Interviewer: The starting design is a nanobody against profilin from Trichomonas vaginalis.

The target sequence is: MSAPTIETVKQSNPDWQNFVLFTEDGTNLLSTTEVKPEEITTWLGLFKDFDETIKAGLTYDGVHYHVHRFYDGLLYGRADPNIKKTNGFCLIKSQRSAEKKPIVLLFTFDLPATTARLVPAANKYLESVKEQFQ

The starting nanobody is: QVQLQESGGGLVQPGGSLRLSCAASGSLSNIIMLGWYRQAPGKQRELVAAIISNGSIKYADSVKGRFTISRDNAKNTVYLQMNSLKPEDTAVYYCTAIDLIDDREYWGQGTQVTVSS

Co-folded model of the target and the binder:
Amino acid sequence: MSAPTIETVKQSNPDWQNFVLFTEDGTNLLSTTEVKPEEITTWLGLFKDFDETIKAGLTYDGVHYHVHRFYDGLLYGRADPNIKKTNGFCLIKSQRSAEKKPIVLLFTFDLPATTARLVPAANKYLESVKEQFQ
Amino acid sequence: QVQLQESGGGLVQPGGSLRLSCAASGSLSNIIMLGWYRQAPGKQRELVAAIISNGSIKYADSVKGRFTISRDNAKNTVYLQMNSLKPEDTAVYYCTAIDLIDDREYWGQGTQVTVSS
């Protein structure tokens, strides 16, 4: 089976505004926006320490997000509505079969979409396609 | 916790008007969206209109120009003014609210709107 494309990912996930798929070793696999290597390194670091991550937040595509939930391999939150942004993000890491580095998904969305609906769906989607990427 | 109570539904002829109200109570300081969804028989629930904490208002394409959402902050009440009603607007209308921190969704019990001759 061939790896998903930007188009097929968007068709499967119509509520996502933008996304980045990358490996734990920093390889950009697929993205809807331009992504610098240092951004990927920074996002990978967000899985490491709760206090540092809550303090730092996540920045992507010119938007700064507060992290509201921090779980092993899963972060999500929203931008600060007091600065007129209500966008949300989710960052998910998933292990893959032997010989493949873990895959990481960053995606963004906005109201009326919610993490209560999108995070479980995104996890199921990522699990179904993760082995199709190199 | 947030509690939502809808009112104002009923039977109306095509071309008529209704005004729905949704009274919100409880812990409202983290609410980032107040809005209306509807569900017609056999259809999926769909967004009708929403007021977002950043000042934005969103409408479904099918209701633009006919429906107006507004809010009275003093009464913690959101309204849906529905004009030029059509039979396809027949549905149960639900008030909804979204919490910032957990994206928790709160729903009212719904109010029936029936547009029929």

How does it sit?

Designer: All structures and binding outcomes here are predictions from modeled complexes, not measurements. Numbering runs sequentially along each chain, without an antibody scheme.

The binder's I32 and M33 in CDR1, I52 in CDR2 and I98 in CDR3 gather around target L111. CDR3 adds salt bridges from D102, D103 and E105 to target R69, R78 and R117, respectively.

Interviewer: With that design as the reference, what does N54->M do in CDR2?

Designer: It ranks worse. N54 rests against target K84 and hydrogen-bonds to its backbone. Methionine's side chain cannot donate that bond, and the variant has no reliable pose.

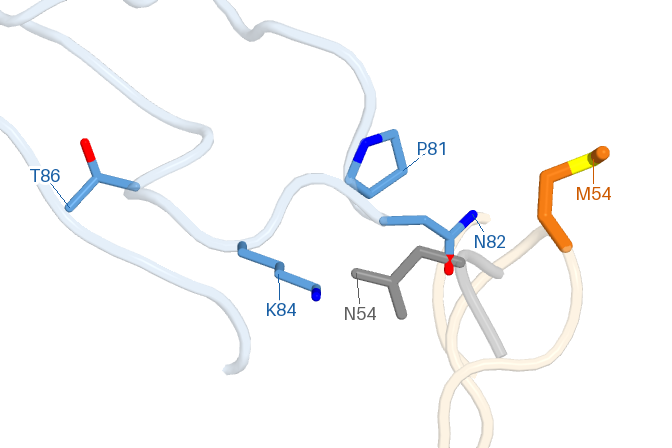
N54->M near target P81, K84 and T86, with the old side chain gray, the new one orange and target residues blue. Throughout, dashed lines are the polar contacts of just the one model drawn; the text goes by what most predictions agree on, which may be fewer bonds.

Interviewer: And I32->F in CDR1?

Designer: Predicted binding is greatly reduced. I32 lies against target R78, P81 and L111. With phenylalanine the binder's placement is uncertain, leaving the cause unclear.

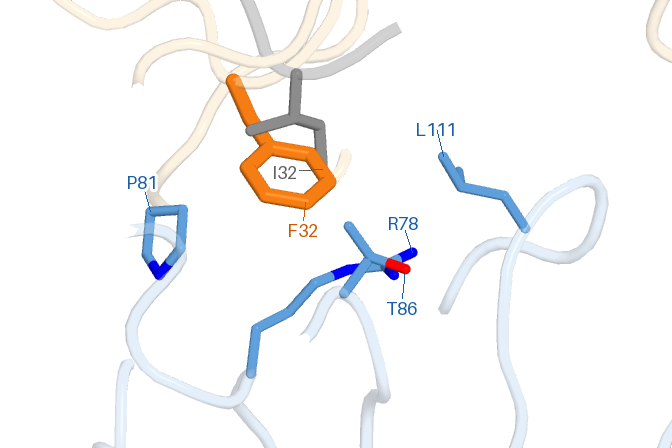
I32->F beside target R78, P81, T86 and L111.

Interviewer: What about N54->D?

Designer: Predicted binding is improved, and this becomes the reference. Aspartate loses the backbone hydrogen bond but stays against target K84. Its negative charge plausibly suits that lysine better than neutral asparagine or methionine.

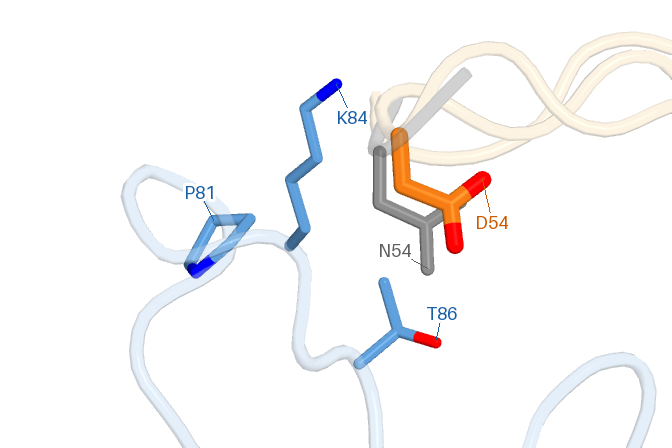
N54->D near target P81, K84 and T86.

Interviewer: Keeping D54, how does I32->M fare?

Designer: It ranks far worse. A flexible side chain replaces the branched one touching target R78, P81 and L111, and no dependable pose emerges.

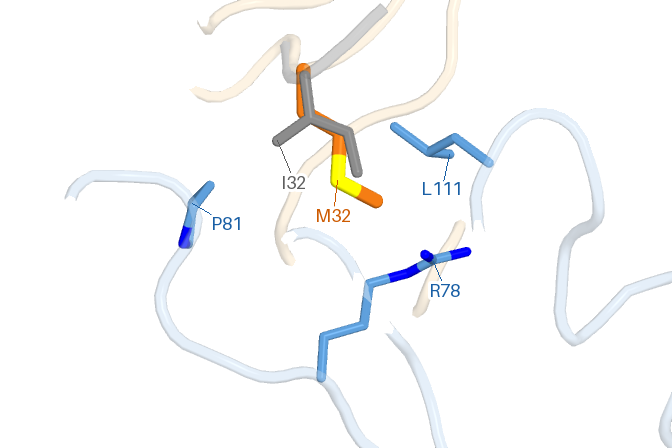
I32->M beside target R78, P81 and L111.

Interviewer: And I32->Y?

Designer: It ranks better, so Y32 joins D54 in the reference. Tyrosine keeps target L111 and trades R78 and P81 for T86. The binder shifts, bringing framework Y37 to target P112 and T114, and Q44 to target R117, while losing contacts including D54's with target K84. The gain may come from this whole rearrangement.

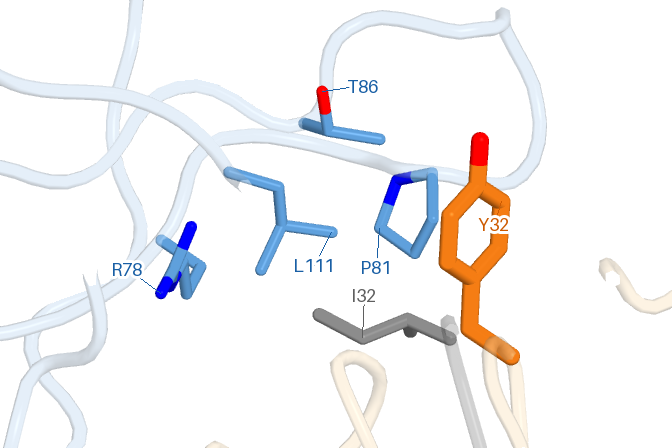
I32->Y among target R78, P81, T86 and L111.

Interviewer: What happens with Y32->W?

Designer: It is predicted to destabilize the complex severely. The larger ring may not fit where tyrosine meets target T86 and L111, though there is no trustworthy pose to confirm that.

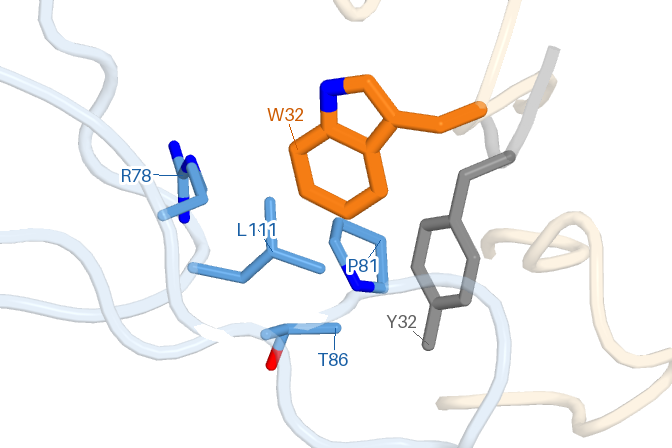
Y32->W near target R78, P81, T86 and L111.

Interviewer: In CDR3, what does D103->Q do?

Designer: Predicted binding is sharply reduced. D103 forms a salt bridge with target R78 and a hydrogen bond with T115. Glutamine is longer and neutral, so it probably disrupts that pairing. Its own placement is unresolved.

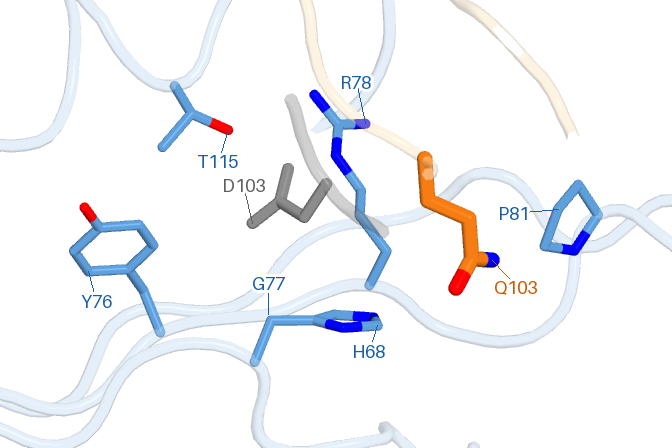
D103->Q laid onto the earlier pose, near target H68, R78 and T115.

Interviewer: How about E105->D?

Designer: This substitution is predicted to be very harmful. E105 hydrogen-bonds to target T115 and the backbone of T115 and A116. Aspartate contacts only T114, which binder W107 no longer touches. The charge is the same, so reach appears to matter.

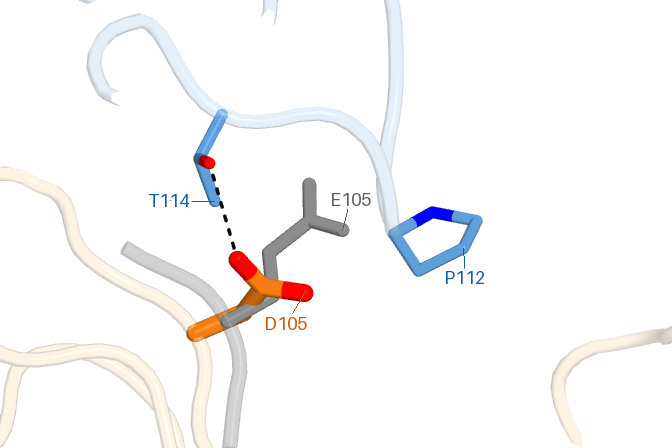
E105->D near target P112 and T114, with the old binder laid onto the new pose.

Interviewer: And a round with Y32->L?

Designer: It ranks worse. Leucine touches target R78, P81 and L111, as isoleucine does in the starting design. The pose shifts, and binder Y37 and Q44 lose their contacts with target P112, T114 and R117, perhaps undoing tyrosine's benefit.

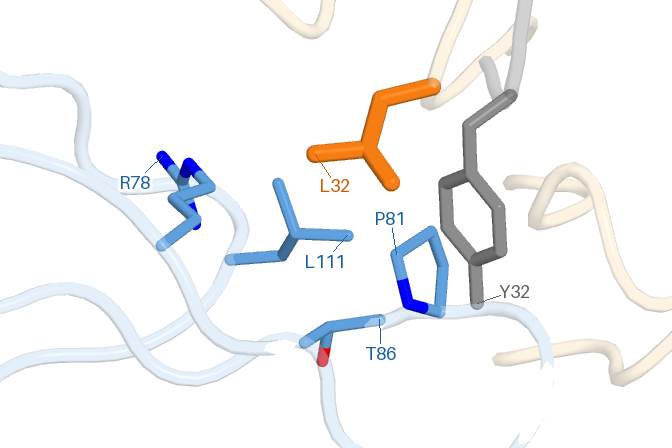
Y32->L beside target R78, P81, T86 and L111.

Interviewer: What does D102->T give?

Designer: Predicted binding is reduced. The backbone of D102 hydrogen-bonds to target R69, which threonine only grazes. Binder Y32 also leaves target T86 and L111 for P81, so the cost may be partly indirect.

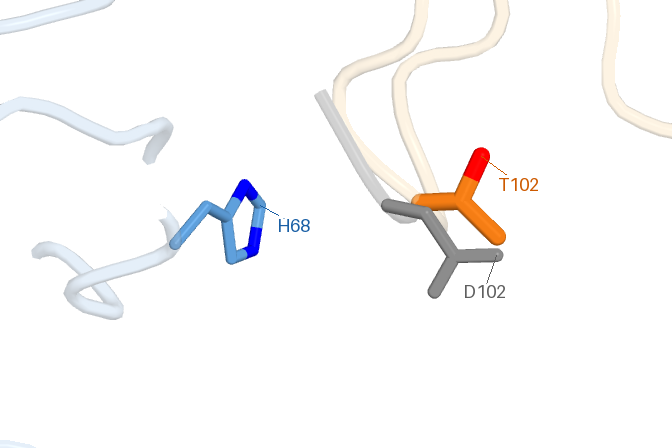
D102->T near target H68.

Interviewer: And Y32->V?

Designer: It ranks far worse. Valine touches target P81 and L111 but not T86. As with leucine, the binder moves and those Y37 and Q44 contacts disappear. Valine may be too short to stand in for tyrosine.

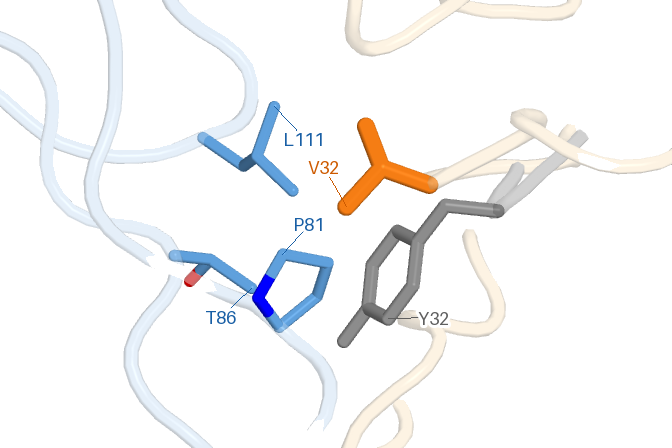
Y32->V beside target P81, T86 and L111.

Interviewer: What about Y32->F?

Designer: It is predicted to be strongly harmful. Phenylalanine keeps target T86 and L111 and adds R78, yet the pose shifts, separating binder Y37 from target T114 and Q44 from target R117. Tyrosine's hydroxyl therefore seems important, although no hydrogen bond from it appears to explain why.

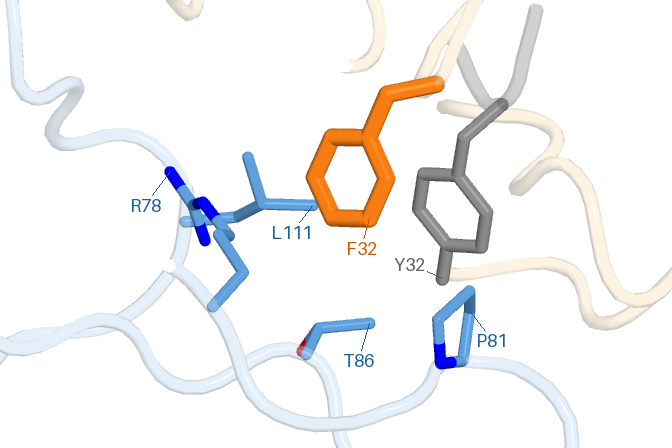
Y32->F among target R78, P81, T86 and L111.

Interviewer: How does E105->Q fare?

Designer: Predicted binding is greatly reduced, with no settled pose. Glutamine has the length to reach target T114, T115 and A116 as glutamate does, which suggests that the negative charge matters too.

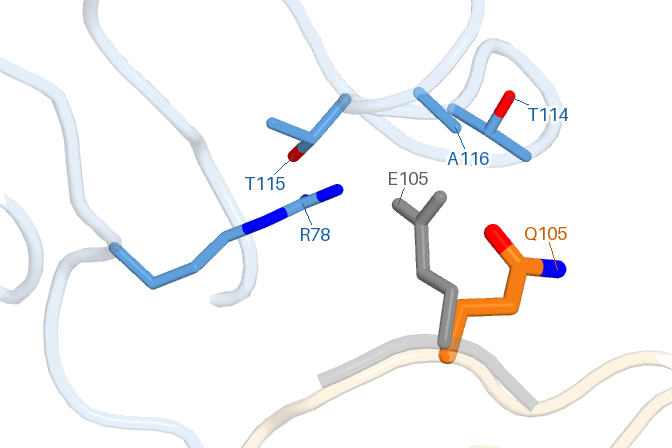
E105->Q laid onto the earlier pose, near target R78, T114, T115 and A116.

Interviewer: And I101->E?

Designer: It ranks far worse, and the binder cannot be placed reliably. I101 leans on target P81, whose nonpolar ring is probably a poor partner for a carboxylate.

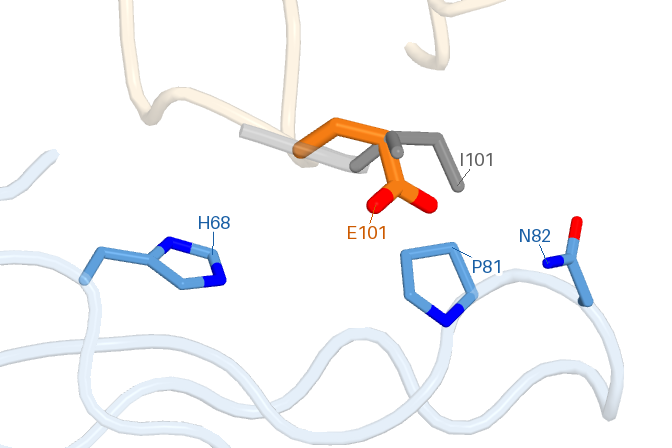
I101->E near target H68, P81 and N82.

Interviewer: What does D102->N do?

Designer: It is predicted to stabilize the complex greatly, and becomes the reference. The backbone hydrogen bond to target R69 goes, and N102 has no consistent target contact. The binder resettles: D54 gains a salt bridge and S56 a hydrogen bond, both with target K84. Binder Y37 now rests against target P112 without its hydrogen bond and leaves T114, while Q44 leaves target R117. The benefit seems indirect, and the contacts don't explain why asparagine prompts it.

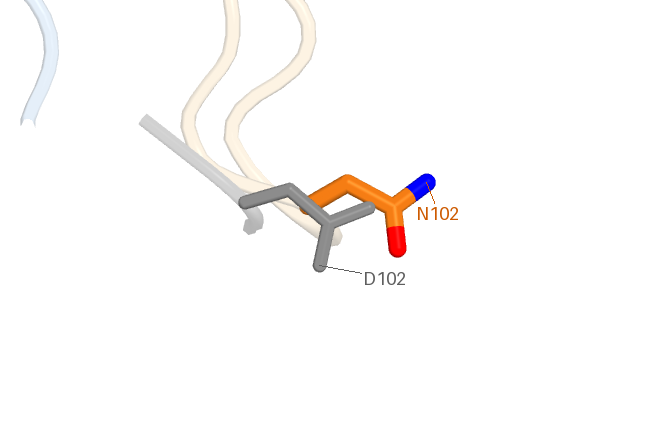
D102->N with the old binder laid onto the new pose and no target residue close enough to draw.

Interviewer: From there, what about E105->K?

Designer: Predicted binding is severely reduced. In this reference, E105 hydrogen-bonds to target T114 and forms a salt bridge with R117. Lysine would probably repel that arginine, and it yields no convincing pose.

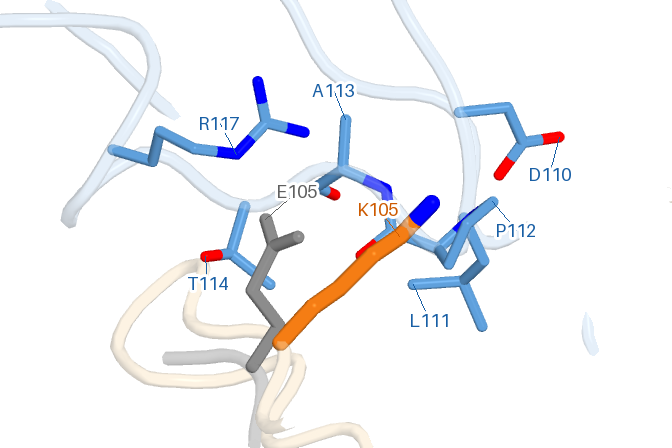
E105->K laid onto the earlier pose, near target P112, A113, T114 and R117.

Interviewer: Which design is best overall?

Designer: The one carrying N54->D, I32->Y and D102->N. It ranks far better than the start, and its interface is predicted with confidence.

Its sequence is: QVQLQESGGGLVQPGGSLRLSCAASGSLSNIYMLGWYRQAPGKQRELVAAIISDGSIKYADSVKGRFTISRDNAKNTVYLQMNSLKPEDTAVYYCTAIDLINDREYWGQGTQVTVSS

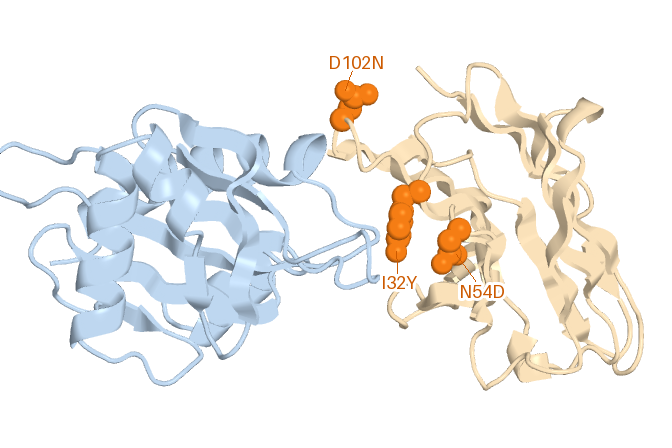
The final complex, with the target pale blue, the binder pale orange and the side chains changed from the start as orange spheres.

Interviewer: So what does this target want from a binder?

Designer: The predictions favor nonpolar contact around target L111 and P112, supplied by binder Y32, M33, Y37, I98 and W107, with L100 against target R78 and P81. At binder position 32, they prefer tyrosine to every aliphatic or aromatic alternative tried.

Around that patch, they favor acids facing the target's basic residues: D54 for K84, D103 for R78 and E105 for R117. D103 and E105 also hydrogen-bond along the target's T114 to A116 stretch. Avoid methionine at 54, glutamine at 103, and shortening, neutralizing or reversing the charge of E105.

Acid is not favored everywhere, though. Binder position 101 ranks better as isoleucine than as glutamate, and 102 as asparagine than as aspartate or threonine.